# Side-chain swaps in an antibody Fv against a toxin-antitoxin repressor

The target is the cytotoxic translational repressor of a toxin-antitoxin stability system from Candidatus Tagabacteria.

Target sequence: MDRINKFLKSLSLSRRKEIRVLVERILKKDLINLDCKKLRGFSDIYRVRQGKIRIIFQKNIKEKNMIIVIKNRKEGTYKFSKKGP

Starting heavy (H:) and light (L:) chains, each numbered sequentially: VH: QVQLQQSGAELARPGASVKLSCKASGYTFTRYAISWVKQRTGQGLEWIGENAPLFGSTYHNEKFRGKATLTADKSSSTAYVQLSSLTSEDSAVYFCARDTDHSGLAYWGQGTLVTVSA VL: DVLMTQTPLSLPVSLGDQASISCRSSQSLLDDDGNNYLEWYLQKPGQSPKLLIYKASNRASGVPDRFSGSGSGTDFTLKISRVEAEDLGVYYCFQLKQDPATFGGGTKLEIK

Predicted starting complex, target first:
Amino acid sequence: MDRINKFLKSLSLSRRKEIRVLVERILKKDLINLDCKKLRGFSDIYRVRQGKIRIIFQKNIKEKNMIIVIKNRKEGTYKFSKKGP
Amino acid sequence: QVQLQQSGAELARPGASVKLSCKASGYTFTRYAISWVKQRTGQGLEWIGENAPLFGSTYHNEKFRGKATLTADKSSSTAYVQLSSLTSEDSAVYFCARDTDHSGLAYWGQGTLVTVSA
Amino acid sequence: DVLMTQTPLSLPVSLGDQASISCRSSQSLLDDDGNNYLEWYLQKPGQSPKLLIYKASNRASGVPDRFSGSGSGTDFTLKISRVEAEDLGVYYCFQLKQDPATFGGGTKLEIK
């Protein structure tokens, strides 16, 4: 959350609202009609895309989904540590 | 039905602090952010900032950094604004307002009058 | 900060008239998603503001169809096709495209 909050502080009220709506849907496992794809090389990591915003999350069967990173599309590659501190 | 119930009027002296509350009901508190808006008597509206309980975070208009501190208590579904080091410039009505998924600030509290006088 | 300039400051009307209120922003409110992040609010005396229009042109729930919003980029207009007594009060535009979100100075709609 600390890294996510730093990213959100760079955004406007309108963009924070869009992300909040998407995150709530992901946490509730409501992925219907979202532009959601599984990331290559992982069994349980997915990406939701809306405009320039990308949300990377871990899909969990028994627990809530977990948000890993939120970022802009302009970053050319997805670099992250799965479940890293 | 969605309701935002604000605390009662405050009368304070210069230099004091007050903490205003906005109790939310009729919805899941963590789903939506709450904005705070200031209106001085006979004047327009100023956006103070928003509290987003989902992220546990606040976003301030820099004009109000150090003056207004936004907090929320999830267990009581209540948002707060604390105004510090009060001056006559802080005398105003303070509103809380909730956003929506698709539109703007559709739900407003009734406002809390703060009066700062010597 | 994005400066929001409303004109006129005061708009005297007779009931049944059409009213038109302008809002100009110092920066474009059109985002790369194609939306203009501009809202209109009405504040009646002694009341909290009420949302009328969001994303420049969409009426909020329960808002009569005599209210319409238009414009894009930096120039926006709120129109009331037939003013009724319940429409009197102060109208504010509000941008949320860039932090801090900012209100216009207000336009008072009042009886002539």

All complexes here are modeled, and all binding outcomes are predicted rather than measured.

## H:Leu54 to Met, H:Thr58 to Gln, H:Ser103 to Trp

H:Leu54 rests against target Arg20 and Val23, H:Thr58 grazes Lys9, and H:Ser103 makes a backbone hydrogen bond to Lys17. Our model estimates that these swaps leave binding essentially unchanged, so the starting sequence remains the working design. H:Met54 also reaches target Glu24, but H:Phe55 loses a hydrogen bond, perhaps offsetting the gain.

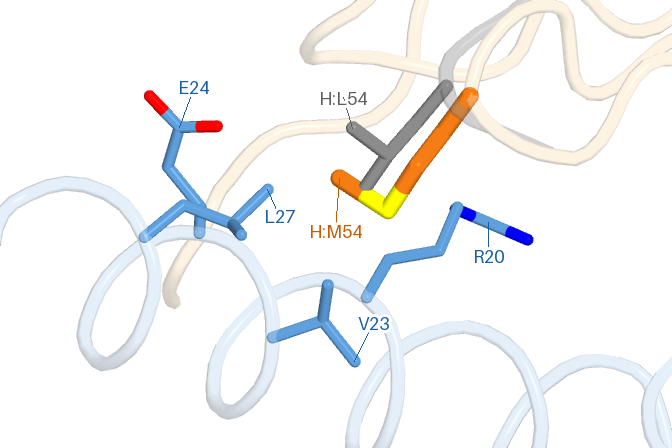
H:Leu54 (gray) to Met (orange), with target Arg20, Val23, Glu24 and Leu27 (blue). Dashes in these pictures mark polar contacts in a single prediction; the description keeps to bonds found in a majority of the models.

## H:Arg31 to Ser, H:His102 to Phe

H:Arg31 touches target Glu24 near Lys28; H:His102 has no steady partner. With these swaps, the binder likely ranks above the working design, and both are kept. H:Ser31 hydrogen-bonds to target Arg20 and Glu24, while H:Phe102 only brushes Lys17. Relieving repulsion from Lys28 may help, though neither swap is tested alone.

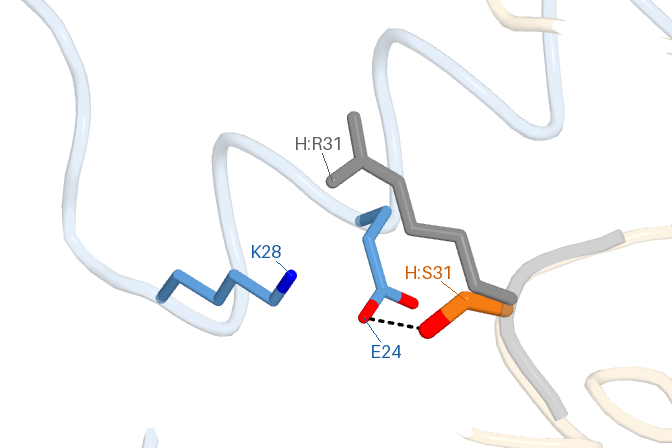
H:Arg31 to Ser, with target Glu24 and Lys28.

## H:Ala33 to Thr, L:Asp99 to Ser

H:Ala33 grazes target Arg20. L:Asp99 touches Ser12, hydrogen-bonds to the Leu13 backbone and pairs with Arg16. This step is predicted to leave the binder holding the target far less tightly, and it is dropped. No reliable complex emerges, so lost charge pairing and crowding by threonine are only conjectures.

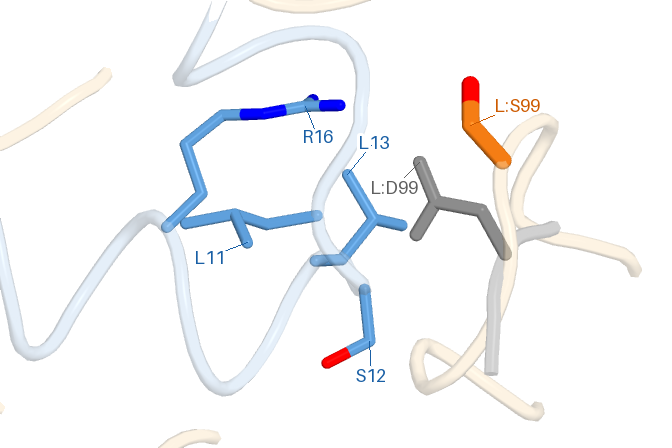
L:Asp99 to Ser, with target Ser12, Leu13 and Arg16.

## H:Phe55 to Glu, L:Tyr37 to Asp

H:Phe55 nestles among target Met1, Leu8, Ile19, Arg20 and Val23; L:Tyr37 meets Ser14. The predicted effect is much weaker binding, and the working design stands. H:Glu55 pairs with target Arg20 and L:Asp37 hydrogen-bonds to Ser14, but the binder shifts and H:Asp99 loses its salt bridge. A carboxylate presumably suits this largely nonpolar patch poorly.

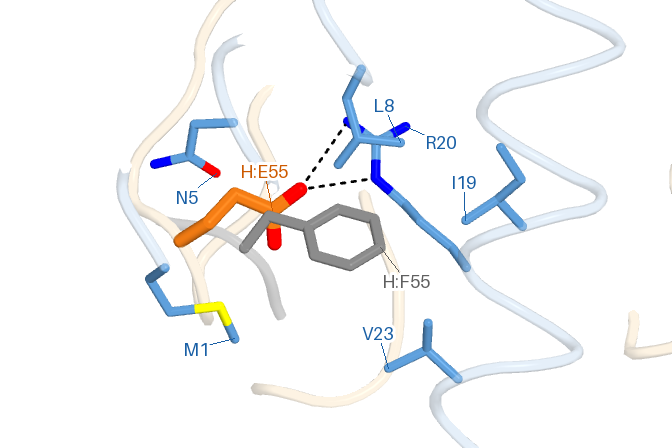
H:Phe55 to Glu, with target Met1, Leu8, Ile19, Arg20 and Val23.

## H:Tyr32 to Glu, L:Asp31 to Lys

H:Tyr32 brushes target Arg20, and L:Asp31 forms a salt bridge with Arg15. Our model estimates that the pair greatly diminishes binding; neither is kept. The binder cannot be placed reliably, but lysine facing arginine would plausibly turn attraction into repulsion.

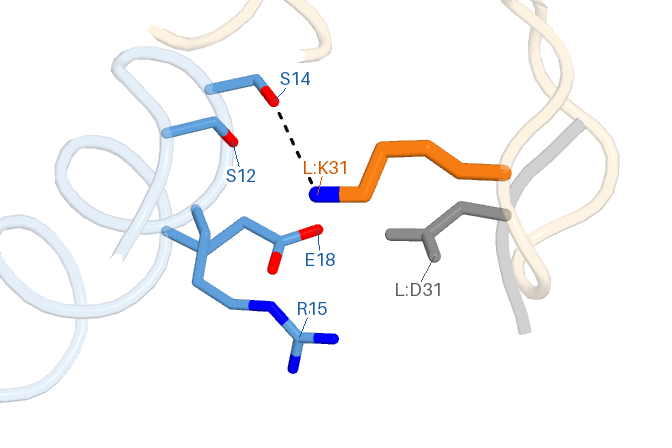
L:Asp31 to Lys, with target Ser14, Arg15 and Glu18.

## L:Leu96 to Gly

L:Leu96 lies against target Leu13 and Ser14, with backbone hydrogen bonds to the latter. With glycine, the binder likely ranks alongside the working design, which stays unchanged. L:Gly96 only skims both residues, suggesting that leucine's packing brings little net benefit.

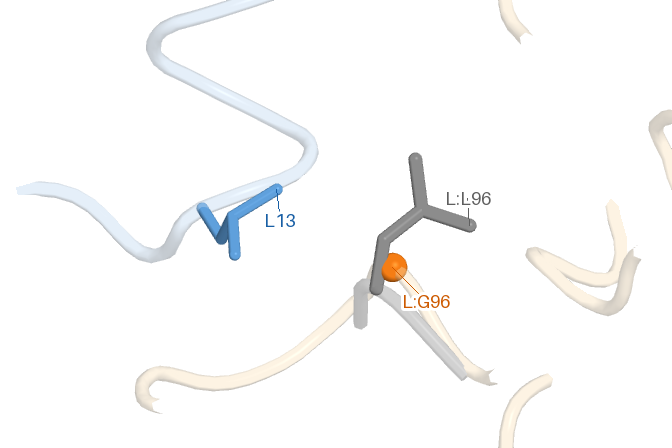
L:Leu96 to Gly near target Leu13, with the old binder overlaid on the new pose.

## H:Ala52 to Phe, H:Pro53 to Leu, L:Leu96 to Gly

Neither heavy-chain residue steadily touches the target, while L:Leu96 meets its Leu13 and Ser14. These swaps are expected to leave the binder gripping more tightly, and all three carry forward. H:Phe52 now lies against target Leu8, Arg16 and Arg20; H:Leu53 makes no steady contact. Since glycine alone changed little, the ring covering leucine and the arginine stems is the likeliest cause, though replacing proline may also matter.

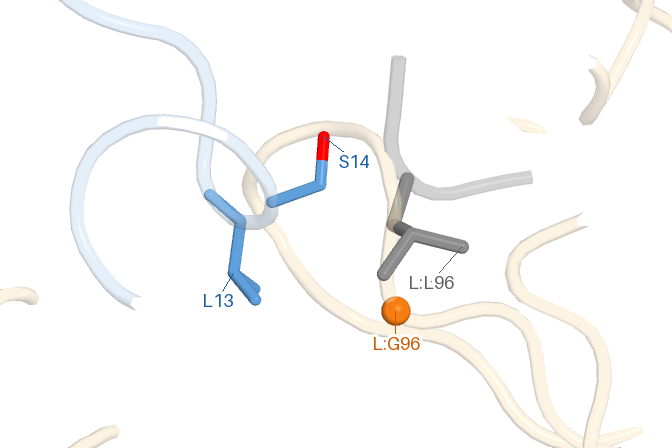
L:Leu96 to Gly, with target Leu13 and Ser14.

## L:Lys97 to Leu

L:Lys97 hydrogen-bonds backbone to backbone with target Leu13 and Ser14. The computed effect of leucine is weaker binding, so lysine stays. L:Leu97 bonds to target Ser12 and Ser14, while L:Gly96 takes over Leu13. This reshuffling does not clearly explain the loss.

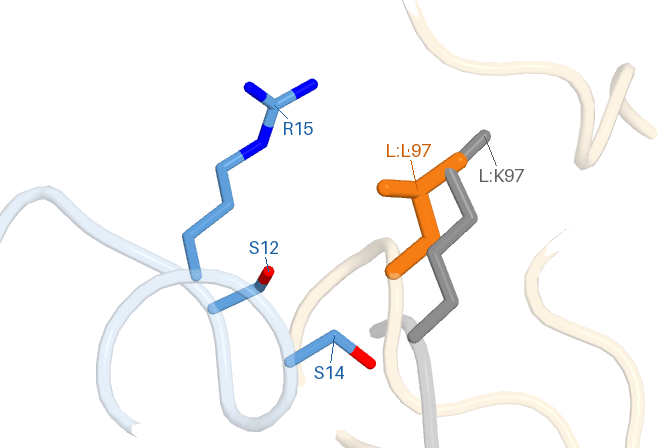
L:Lys97 to Leu, with target Ser12, Ser14 and Arg15.

## H:Ser31 to Arg, H:Ala33 to Asp, L:Lys97 to Phe

H:Ser31 hydrogen-bonds to target Arg20 and Glu24, H:Ala33 grazes Arg20, and L:Lys97 holds the backbone of Leu13 and Ser14. Our model estimates sharply diminished binding, and the step is discarded. It yields no dependable structure. Renewed repulsion from target Lys28, a buried aspartate or a disturbed light-chain loop could each contribute.

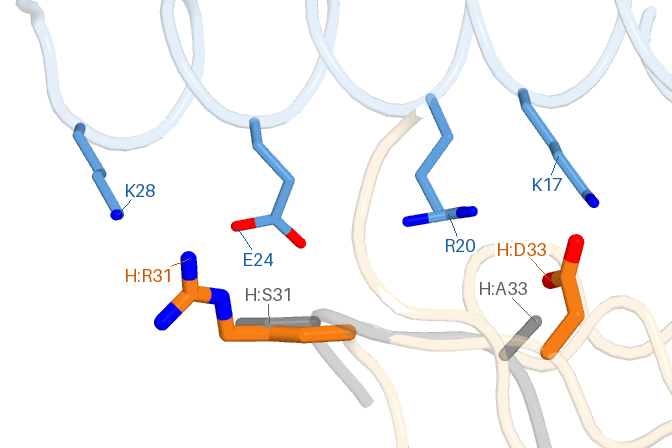
H:Ser31 to Arg and H:Ala33 to Asp, with target Lys17, Arg20, Glu24 and Lys28.

## H:Phe55 to Thr, H:Ser103 to Val

H:Phe55 covers target Met1, Ile4, Leu8 and Val23; H:Ser103 skims Lys17. With these swaps, the binder likely ranks far below the working design, and both are dropped. H:Thr55 hydrogen-bonds to target Asn5 but leaves the nonpolar patch, and H:Val103 finds no steady partner. As with glutamate, polar contacts seem a poor substitute for the ring.

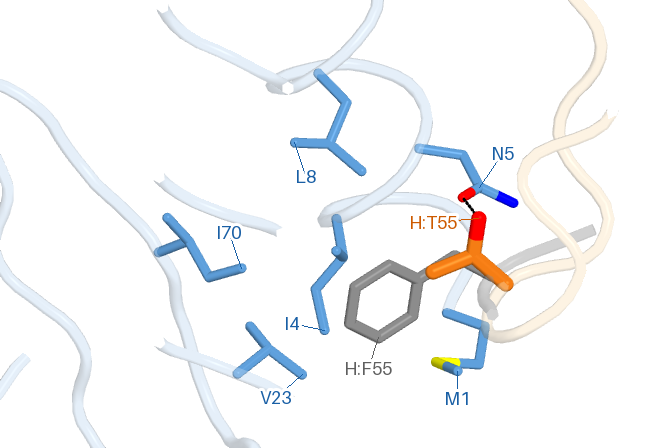
H:Phe55 to Thr, with target Met1, Ile4, Asn5, Leu8 and Val23.

## H:Tyr32 to Phe

H:Tyr32 now leans on target Arg20. Phenylalanine is predicted to leave binding about as tight, and tyrosine stays. The ring's contact lightens and H:Asp101 loses its salt bridge to that arginine, yet the hydroxyl appears dispensable.

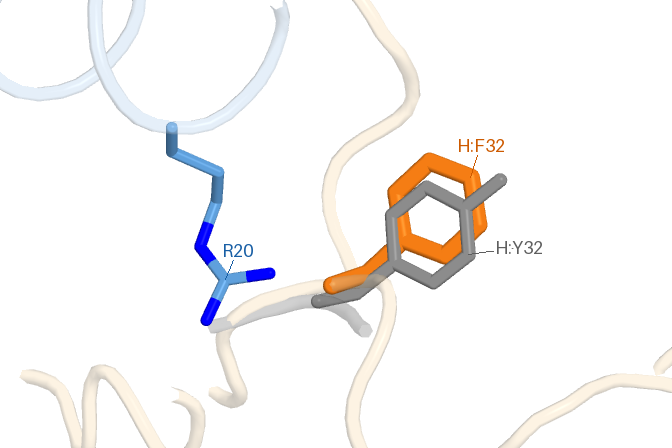
H:Tyr32 to Phe, with target Arg20.

## H:Ser57 to His

H:Ser57 just reaches target Asn5. The predicted effect of histidine is weaker binding, so serine remains. H:His57 presses against target Asn5 and Lys9, but H:Tyr59, H:Asp99 and H:Asp101 lose contacts with Leu8, Lys17 and Arg20, respectively. Added bulk here may unsettle the wider interface.

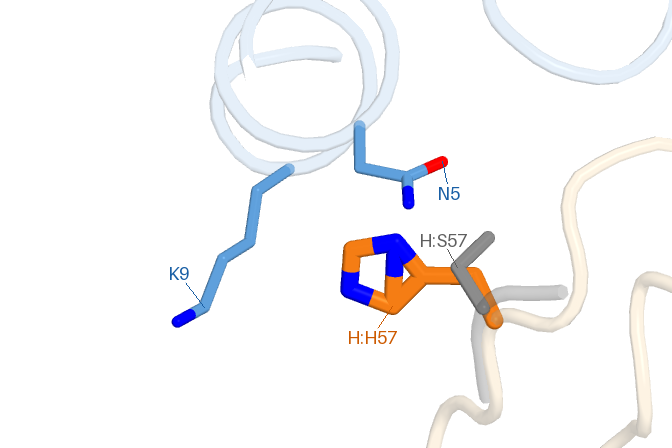
H:Ser57 to His, with target Asn5 and Lys9.

## H:Asp99 to Asn, L:Asp99 to Glu

H:Asp99 pairs with target Arg20, and L:Asp99 with Arg16. Our model estimates that the swaps diminish binding, and both aspartates stay. Neutral H:Asn99 loses its salt bridge. L:Glu99 reaches target Lys9 as well as Arg16, but H:Glu50 loses its own bridge to Arg16. Both charge and side-chain length may matter in this network.

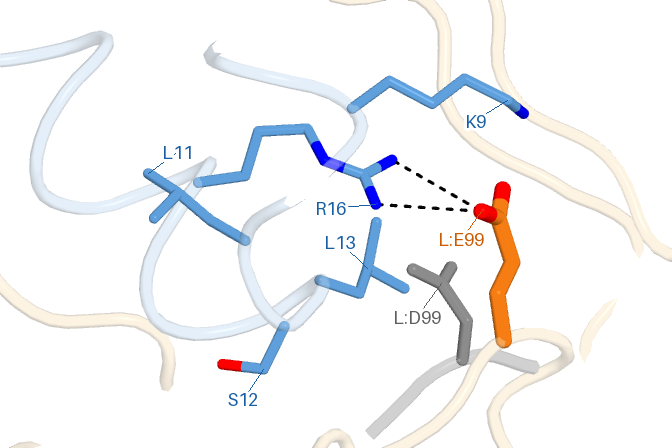
L:Asp99 to Glu, with target Lys9, Leu13 and Arg16.

## H:Gly104 to Leu

H:Gly104 has no steady target contact. With leucine, the binder likely ranks above the working design, and the swap is kept. H:Leu104 settles against target Leu13 and Lys17, and H:Asp101 gains a backbone hydrogen bond to Lys17. Leucine plausibly fills empty space beside Leu13 and the lysine's hydrocarbon stem.

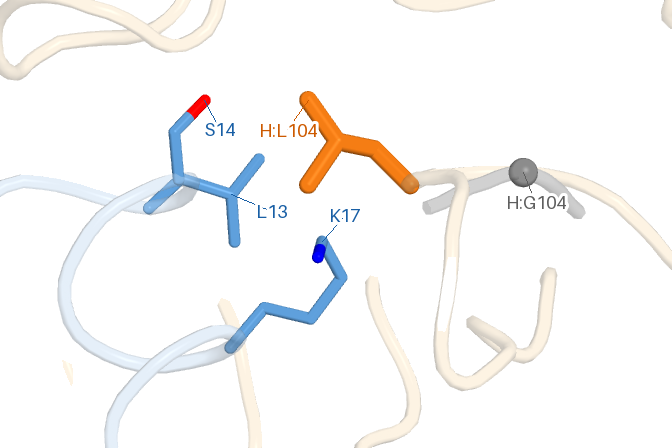
H:Gly104 to Leu, with target Leu13, Ser14 and Lys17.

## H:Ser103 to Gly, L:Tyr37 to Ile, L:Lys55 to His

H:Ser103 grazes target Lys17, L:Tyr37 touches Ser14, and L:Lys55 pairs with Glu18 close to Lys17. This step is expected to leave binding about as tight, and it is not adopted. L:Ile37 still meets target Ser14, while H:Gly103 and L:His55 lack steady contacts. Losing an attraction and a repulsion together may balance out.

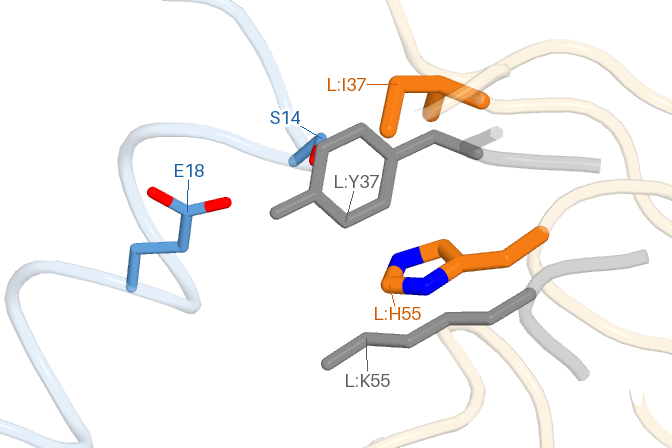
L:Tyr37 to Ile and L:Lys55 to His, with target Ser14 and Glu18.

## The resulting design

The best design combines H:Arg31 to Ser, H:Ala52 to Phe, H:Pro53 to Leu, H:His102 to Phe, H:Gly104 to Leu and L:Leu96 to Gly. It is predicted to bind far better than the start, with a confidently modeled interface.

Final sequences: VH: QVQLQQSGAELARPGASVKLSCKASGYTFTSYAISWVKQRTGQGLEWIGENFLLFGSTYHNEKFRGKATLTADKSSSTAYVQLSSLTSEDSAVYFCARDTDFSLLAYWGQGTLVTVSA VL: DVLMTQTPLSLPVSLGDQASISCRSSQSLLDDDGNNYLEWYLQKPGQSPKLLIYKASNRASGVPDRFSGSGSGTDFTLKISRVEAEDLGVYYCFQGKQDPATFGGGTKLEIK

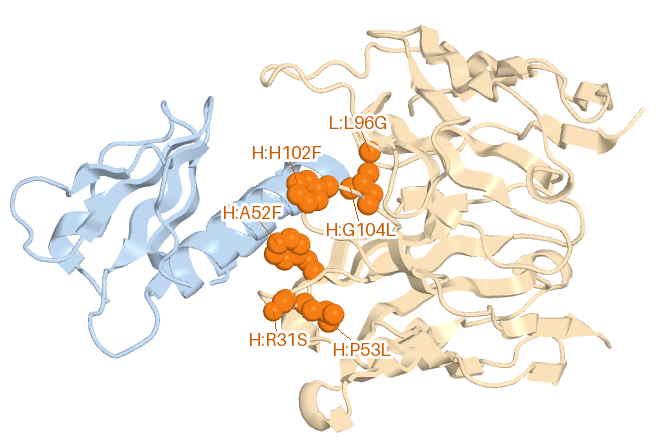
The whole complex, with the target pale blue, the binder pale orange and changed side chains as orange spheres.

The predictions favor nonpolar packing combined with acidic partners for the target's arginines. Aromatic rings at H:52 and H:55 cover the patch around target Leu8, and leucine at H:104, the only gain traced to a single swap, meets Leu13 and Lys17. Target Arg15 pairs with L:Asp31 and L:Asp32, Arg16 with H:Glu50 and L:Asp99, and Arg20 with H:Asp99 and H:Asp101. A small polar residue appears to suit H:31, and lysine is preferred at L:97, in the loop whose backbone holds target Ser12 and Ser14.

The predictions disfavor histidine's bulk at H:57 and leucine at L:97. Combined swaps also argue, less directly, against polar residues at H:55, positive charge at H:31 or L:31, and disturbing the aspartates at H:99 and L:99.